Substitutions in a minibinder against a Flavobacteriaceae sigma-54 modulation protein

Target, sigma-54 modulation protein from Flavobacteriaceae: MIIEKNMKTNIQFVQMPTSETMKIYVQERLDKLFKKYDWIIRADVFFKKENDPKGKGKICDVELSLPGPKIYATSNAEKFEMAFKETLNDLEKQLKKRKQEMKPYI

Starting design, a 63-residue minibinder: SPPYTVAELRALARDPGYSTAEKKQFINEFIIWTIANEKDEALKEYRIEAALDIYEEVEDAAQ

In silico complex, binder last:
């Protein structure tokens, strides 16, 4: 269980301090996604911060390794949790499409 | 029930009587409890967002 989570999820904080609270939240959300799409091989999550006078600059990049081509999404928001939610929503749209391509219609 | 409210968590996080490590532990316990126990999705999201904001505040203050 713990080993499986470590092998399926990689969370990096690029040039910023690690947030254990964010890792807990991200892992909980990704575990739900893995249960829904059990063919996901791994997730690589990257958080980074850019100075933004307009209050954005919280960036979340996620790459999902799948059978076949990987999928990727990125979001830039006012808060990291917003960026992560937007990125995950974009990825789920891509996952739904890939799921239909993998299953013959009946 | 949660061990404390968002307002109580924020007060703990700003209390100079706690170390940075203690503050982070309070926040981690708060979010873990919330994920496991809060059934109201709107309140759950509010509590999670608050915990993440407070953690960032603790990190910024420690630098």
């Amino acid at each position: 269980m713990i080993i499986e989570k470590n092998m399926k999820t990689n969370i990096q904080f690029v040039q910023m301090p690690t947030s254990e609270t964010m890792k807990i939240y991200v892992q909980e959300r990704l575990d739900k996604l893995f249960k829904k799409y059990d063919w996901i091989i791994r997730a690589d999550v990257f958080f980074k911060k850019e100075n933004d006078p307009k209050g954005k600059g919280k960036i979340c990049d996620v790459e999902l390794s799948l059978p076949g081509p990987k999928i990727y999404a990125t979001s830039n928001a006012e808060k990291f949790e917003m960026a992560f939610k937007e990125t995950l929503n974009d990825l789920e749209k891509q996952l739904k499409k890939r799921k239909q391509e993998m299953k013959p219609y009946i | 029930s949660p061990p404390y409210t968002v307002a109580e968590l924020r007060a703990l996080a700003r209390d100079p009587g706690y170390s940075t490590a203690e503050k982070k532990q309070f926040i981690n316990e708060f979010i873990i409890w919330t994920i496991a126990n809060e059934k109201d999705e709107a309140l759950k999201e509010y509590r999670i967002e608050a915990a993440l904001d407070i953690y960032e505040e603790v990190e910024d203050a420690a630098q």

The site is mostly helical. Target Thr21, Met22, Ile24 and Tyr25 form a largely nonpolar patch, bordered by target Ser19, the acidic Glu20, Glu28 and Glu81, and the basic Arg29, Lys32, Lys79 and Lys85. The binder meets it with helices 2 and 3. Nothing here comes from an assay: all structures and effects on binding are computed.

Each variant is made from and compared with the reference, the best design so far, which is initially the starting design. Target residues are marked as such, and all others belong to the binder.

1. Ile31Ala+Leu52Met alters both helices. Ile31, on helix 2, rests against target Thr21 and Ile24, and Leu52, on helix 3, against target Thr21, Met22 and Glu81. The predicted affinity trails that of the reference. The variant cannot be placed reliably on the target, so its contacts offer no explanation, and the two effects cannot be separated.

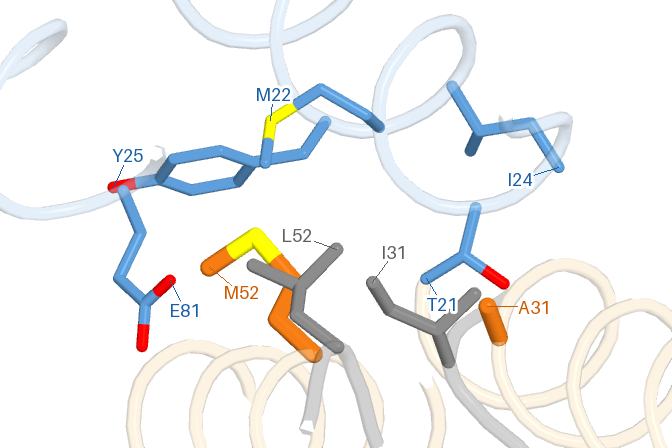
Ile31Ala+Leu52Met, with old side chains in gray, new ones in orange, and target Thr21, Met22, Ile24, Tyr25 and Glu81 in blue. The close-ups each come from a single predicted structure, whose polar contacts are dashed; a bond that most other predictions lack is treated as absent in the text.

2. Tyr55Gln+Glu59His changes the later turns of helix 3. Tyr55 lies against target Ser19 and Thr21 and hydrogen-bonds to the backbone of target Glu20, while Glu59 grazes target Pro17 and Thr18. The computed effect on binding is unfavorable, and no dependable binding geometry emerges. Loss of the aromatic ring is a plausible cause, though His59 may contribute.

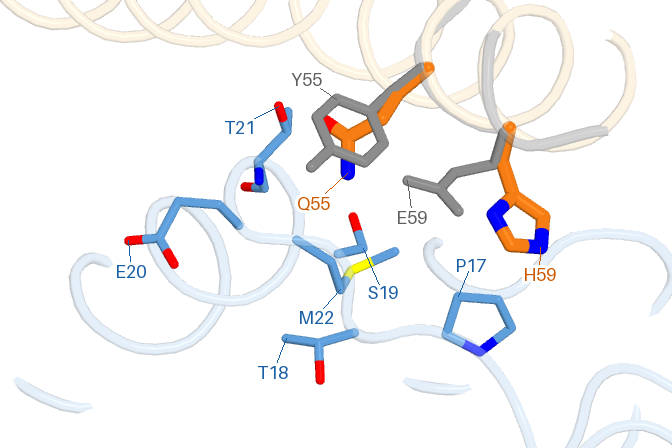
Tyr55Gln+Glu59His, overlaid on the reference pose, beside target residues Pro17 through Met22.

3. Glu59Phe alone replaces the glutamate that skims target Pro17 and Thr18. Modelling places this variant below the reference and leaves its position on the target uncertain. So marginal an original contact does not explain the loss, although a large nonpolar ring may be poorly suited to the rim of the site.

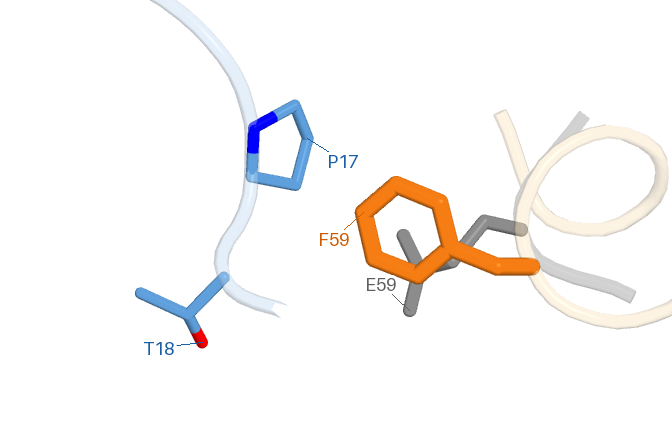
Glu59Phe with target Pro17 and Thr18.

4. Ile31Phe enlarges the helix 2 side chain that meets target Thr21 and Ile24. Taken on its own, it is predicted to disfavor binding. No well-defined complex results, but one inference is that the rigid ring needs more room than this position allows.

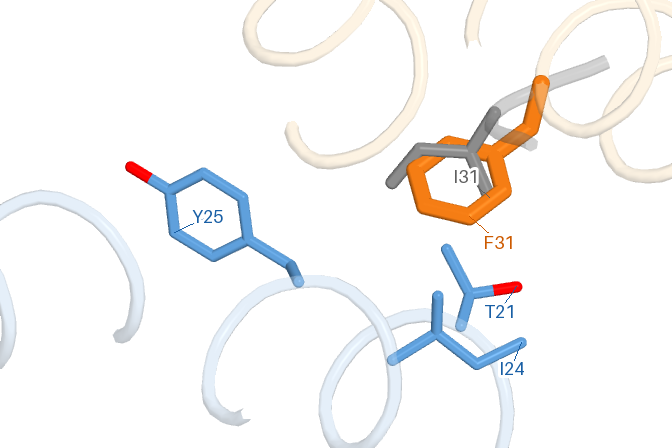
Ile31Phe with target Thr21, Ile24 and Tyr25.

5. Ile31Ser puts a small polar residue at the same position, opposite target Thr21 and Ile24. The model leaves binding about the same, and the reference is retained. Ser31 hydrogen-bonds to target Thr21. Elsewhere, Ile35 reaches target Ile24, Glu41 pairs with target Lys32 and Glu59 settles against target Pro17, while Ile27 and Tyr55 lose their packing against target Thr21. The new interactions may offset the lost nonpolar contact.

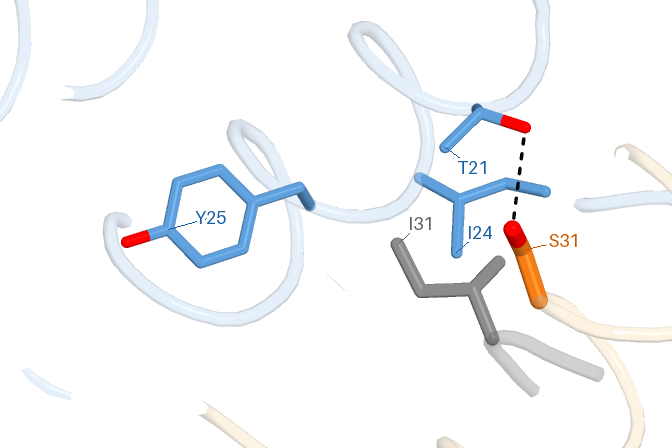
Ile31Ser with target Thr21, Ile24 and Tyr25.

6. Asn28Asp+Lys44Gly makes the binder more negative. Asn28, on helix 2, touches target Glu20 and Ile24 and hydrogen-bonds to the side chain and backbone of target Thr21. Lys44, on helix 3, sits near the like-charged target Lys32. The variant shows reduced predicted binding, with no reliable placement. Asp28 may be repelled by target Glu20, or glycine may loosen helix 3.

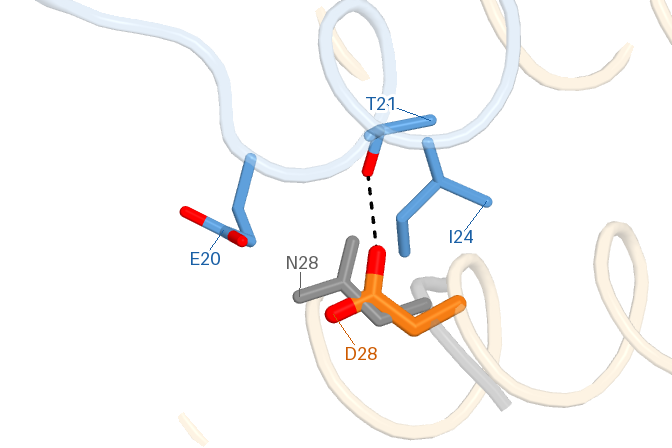
Asn28Asp with target Glu20, Thr21 and Ile24.

7. Ile35Lys+Gln63Ala replaces a helix 2 residue that leans on target Glu28 and the terminal loop residue, which brushes target Pro17. The expected affinity falls short of the reference's. Although lysine could in principle pair with target Glu28, the complex is too uncertain to show this. Position 35 may need nonpolar contact instead, but its effect is not isolated.

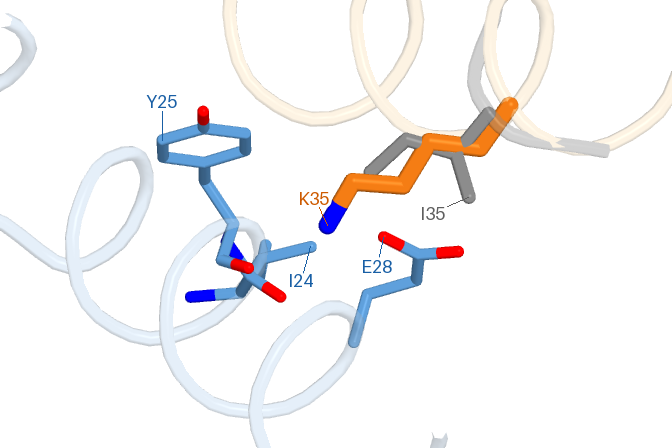
Ile35Lys, overlaid on the reference pose, with target Ile24, Tyr25 and Glu28.

8. Ile32Lys+Leu52Met changes Ile32, which touches target Ile24 from helix 2, and Leu52, which touches target Thr21, Met22 and Glu81. The computed effect on binding is strongly favorable, and the variant becomes the reference. Binder Lys32 still contacts target Ile24, while Met52 keeps the leucine's partners and adds target Tyr25. The binder also shifts: Glu45 pairs with target Lys32, Ile48 meets target Glu28, and Asn28 trades its backbone hydrogen bond to target Thr21 for packing, as Ile27 and Ile31 leave that residue. The longer, flexible methionine may fit the patch better, but it is also present in variant 1, and neither substitution can be credited alone.

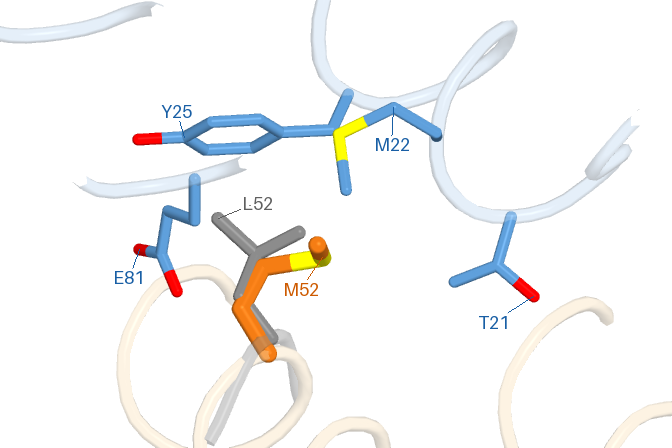
Leu52Met, with the earlier binder overlaid on the variant's pose, beside target Thr21, Met22, Tyr25 and Glu81.

9. Glu56Asn removes a helix 3 charge that lies against target Lys79 and close to target Glu81. Modelling places the variant above the reference, and the substitution is carried forward with Ile32Lys+Leu52Met. Asn56 keeps the contact with target Lys79 and hydrogen-bonds to target Glu81. The gain probably comes from exchanging repulsion between carboxylates for an amide hydrogen bond.

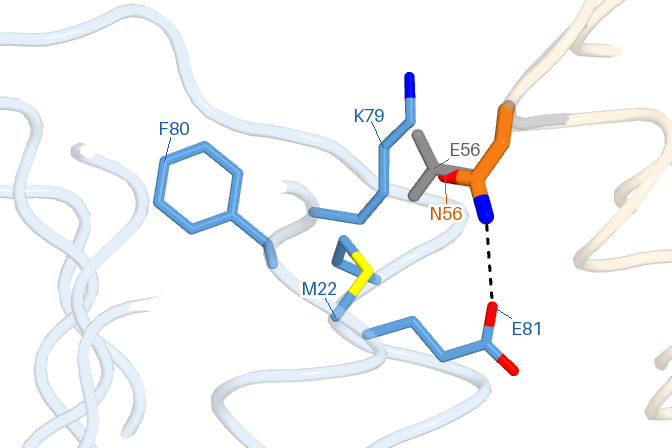
Glu56Asn with target Met22, Lys79, Phe80 and Glu81.

10. Tyr55Ser shortens a residue that now hydrogen-bonds to target Ser19 and covers target Thr21 and Met22. By itself, it is predicted to disfavor binding. Ser55 only grazes target Thr21, and both Asn56 and Asp60 lose their contacts with target Lys79. Some added packing by Glu49 and Met52 does not compensate. Serine keeps a hydroxyl but apparently lacks the reach and surface of the ring.

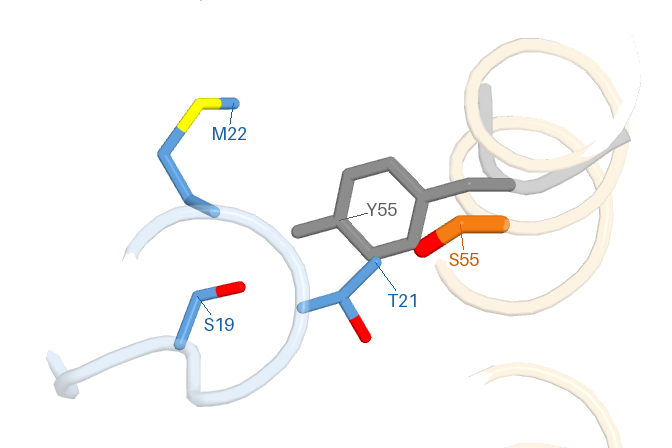
Tyr55Ser with target Ser19, Thr21 and Met22.

11. Glu45Gly+Met52Trp alters two helix 3 residues. Glu45 forms salt bridges with target Arg29 and Lys32, and Met52 sits among target Thr21, Tyr25 and Glu81. The model indicates a much weaker interface and gives no trustworthy arrangement of the chains. Tryptophan may be too bulky for the center of the site, and glycine may destabilize the helix.

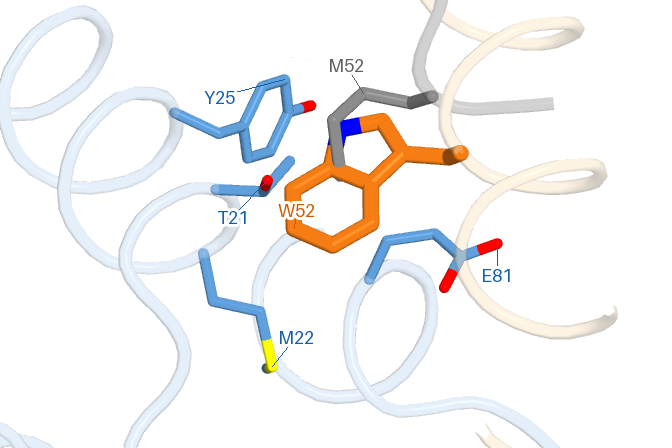
Met52Trp with target Thr21, Met22, Tyr25 and Glu81.

12. Ile35Val+Ile48Ala trims two side chains that contact target Glu28, with Ile48, on helix 3, also lying against target Tyr25. The variant shows greatly reduced predicted binding. Val35 still meets target Glu28, but Ala48 scarcely reaches target Tyr25. Ile31 gains packing, Asn28 loses it, and Glu41 approaches the like-charged target Glu28. The contacts point to lost bulk at position 48, though this pair does not isolate it.

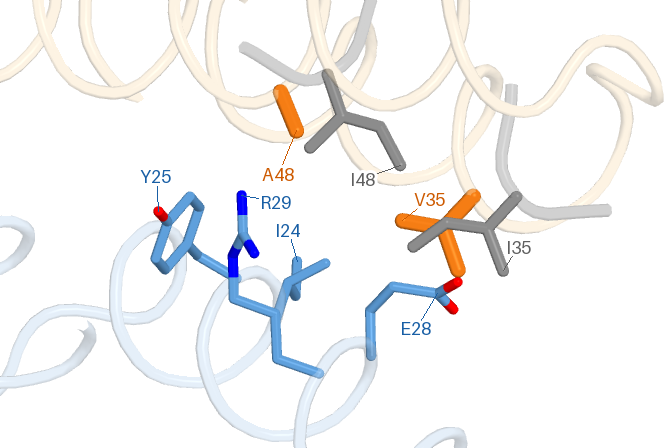
Ile35Val+Ile48Ala with target Ile24, Tyr25, Glu28 and Arg29.

13. Asn28Val+Glu45Asp replaces Asn28, which hydrogen-bonds to target Thr21 and touches target Thr21 and Ile24, and shortens the acid that bridges target Arg29 and Lys32. The predicted affinity roughly equals that of the reference, which stands. Val28 rests against target Glu20 and Thr21, Asp45 keeps its salt bridges, and Glu49 gains packing with target Tyr25. Nonpolar contact may make up for the missing hydrogen bond.

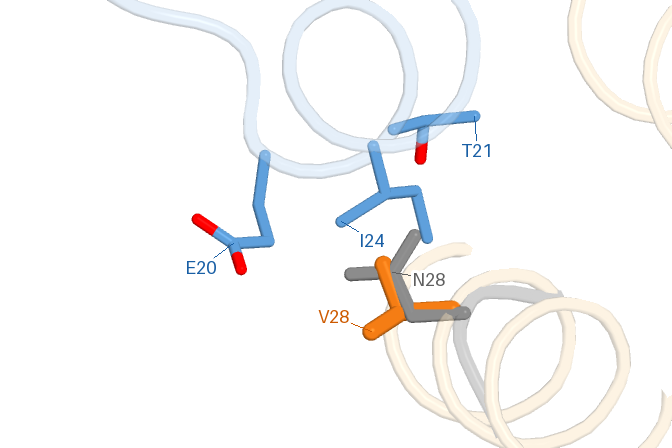
Asn28Val with target Glu20, Thr21 and Ile24.

14. Ile48Lys introduces a charge where isoleucine meets target Tyr25 and Glu28. The computed effect on binding is strongly unfavorable. Lys48 forms a salt bridge with target Glu28, but it leaves target Tyr25 and lies near target Arg29 and Lys32. Glu45 also loses its bridge to target Lys32, and Tyr55 its contact with target Met22. Repulsion and lost nonpolar packing probably outweigh the new ion pair.

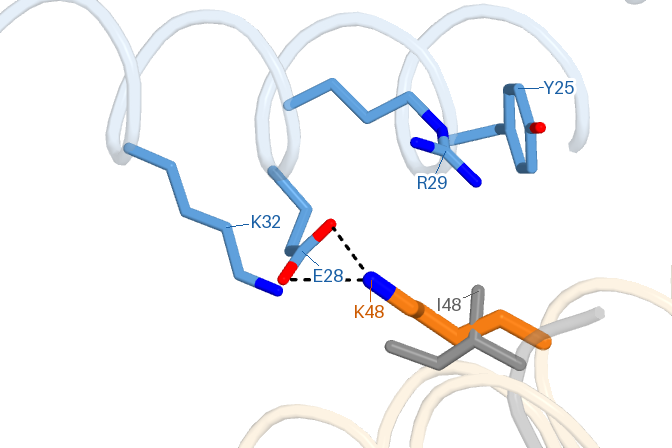
Ile48Lys with target Tyr25, Glu28, Arg29 and Lys32.

15. Glu45Asp+Glu49Asp shortens two helix 3 acids. Glu45 pairs with target Arg29 and Lys32. Glu49 pairs with target Arg29 and Lys85, hydrogen-bonds to target Tyr25 and lies near target Glu81. Modelling places the variant about level with the reference, and it is not kept. Both aspartates preserve the salt bridges, which may explain the tolerance. Asp49 loses the hydrogen bond but avoids target Glu81, while Asp45 comes near target Glu28.

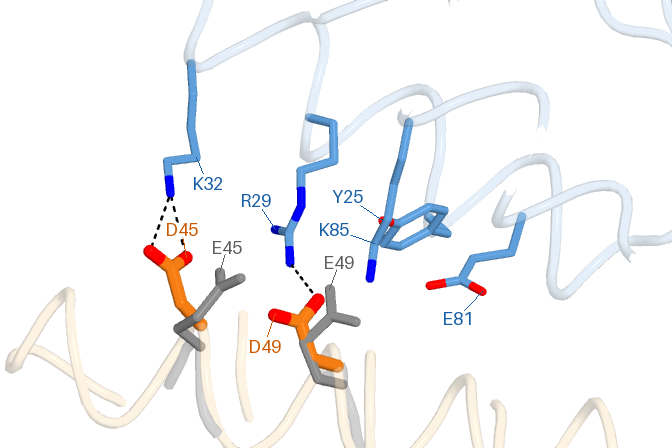
Glu45Asp+Glu49Asp with target Tyr25, Arg29, Lys32, Glu81 and Lys85.

16. Glu45Ser removes the carboxylate that pairs with target Arg29 and Lys32. Taken on its own, it appears roughly neutral for predicted binding, and the reference is unchanged. Ser45 makes no persistent contact with the target, while Glu49 gains packing against target Tyr25. The bridges from position 45 probably add little, as is common for ion pairs that compete with water.

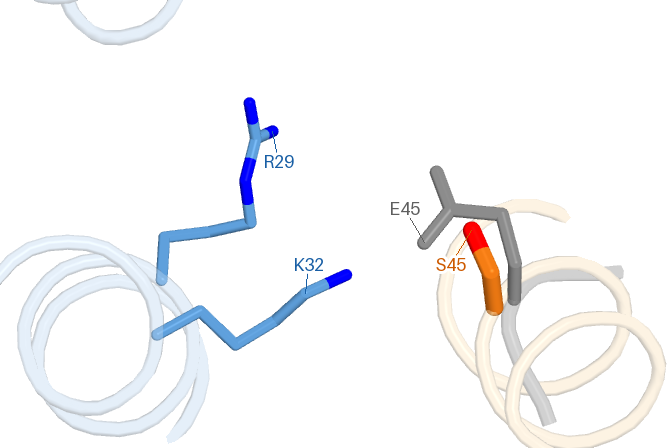
Glu45Ser with target Arg29 and Lys32.

17. Glu49Phe replaces the acid that engages target Tyr25, Arg29 and Lys85. The model has it weakening the interface severely, with no reliable bound geometry. Since aspartate is tolerated here in variant 15, the likely cause is loss of the negative charge between basic target residues, the bulk of the ring, or both.

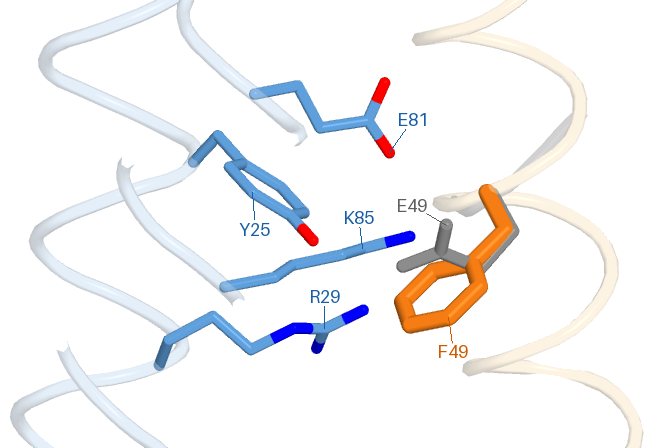
Glu49Phe, overlaid on the reference pose, with target Tyr25, Arg29, Glu81 and Lys85.

18. Lys32Leu removes the charge from the helix 2 residue that touches target Ile24. The variant shows essentially unchanged predicted binding and is not adopted. Leu32 makes the same contact, so an aliphatic stretch seems sufficient here. This suggests that the gain in variant 8 does not depend on the lysine's charge.

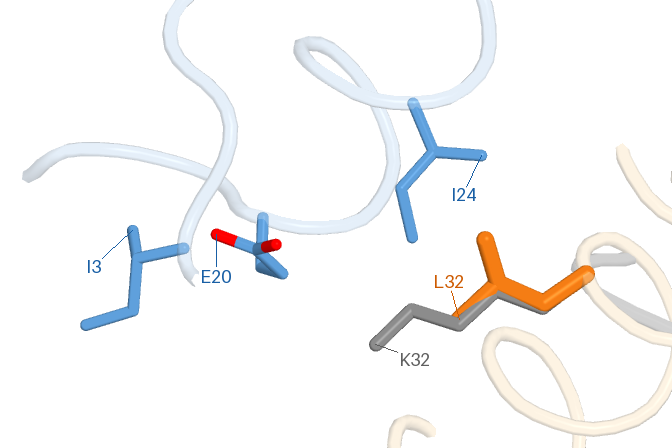
Binder Lys32Leu with target Ile3, Glu20 and Ile24.

19. Met52Val puts a short, branched residue where methionine contacts target Thr21, Tyr25 and Glu81. The predicted affinity trails that of the reference. Val52 retains target Tyr25 and Glu81 but no longer reaches target Thr21. Valine is probably too short to span the patch, and it is also less favorable in a helix.

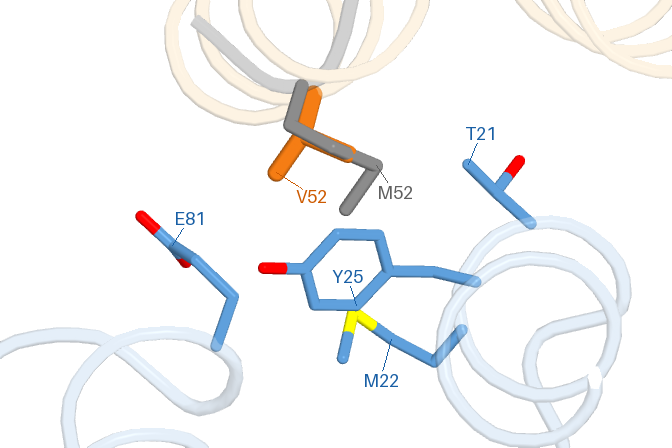
Met52Val with target Thr21, Met22, Tyr25 and Glu81.

The best design overall is variant 9, which carries Ile32Lys+Leu52Met+Glu56Asn. Its predicted binding is far better than that of the starting design, and its interface is modelled with confidence.

Final design: SPPYTVAELRALARDPGYSTAEKKQFINEFIKWTIANEKDEALKEYRIEAAMDIYNEVEDAAQ

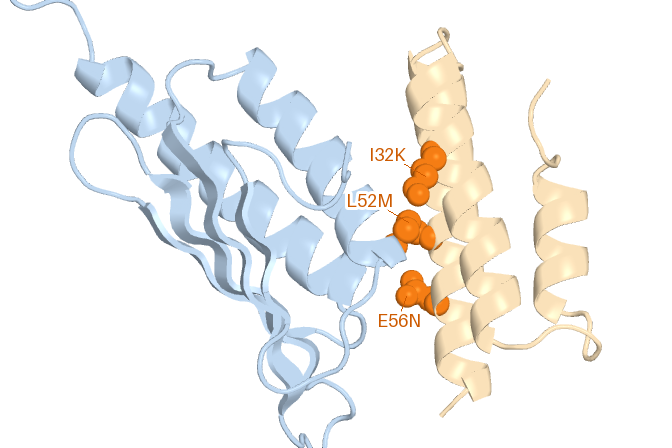
The whole final complex, with the target in pale blue, the binder in pale orange, and the side chains changed by Ile32Lys+Leu52Met+Glu56Asn as orange spheres.

The predictions favor a binder that covers the target's nonpolar patch with well-fitted side chains from helix 3. Position 48 is best served by a sizeable aliphatic residue against target Tyr25, position 52 by a long, flexible one spanning target Thr21 and Tyr25, and position 55 by a tyrosine over target Thr21 and Met22. Beside this core, they favor an acid at position 49 facing target Arg29 and Lys85, and a neutral hydrogen-bond donor at position 56 facing target Glu81.

Other positions appear more permissive. Position 45 accepts aspartate or serine, position 32 lysine or leucine, position 28 valine (alongside Asp45), and position 31 serine, at least in the starting design. The predictions argue against phenylalanine at positions 31, 49 and 59, lysine at 48, short side chains at 52 and 55, and glutamate at 56. On the weaker evidence of paired substitutions, they also discourage aspartate at 28, alanine at 31 or 48, lysine at 35, tryptophan at 52 and glycine within helix 3.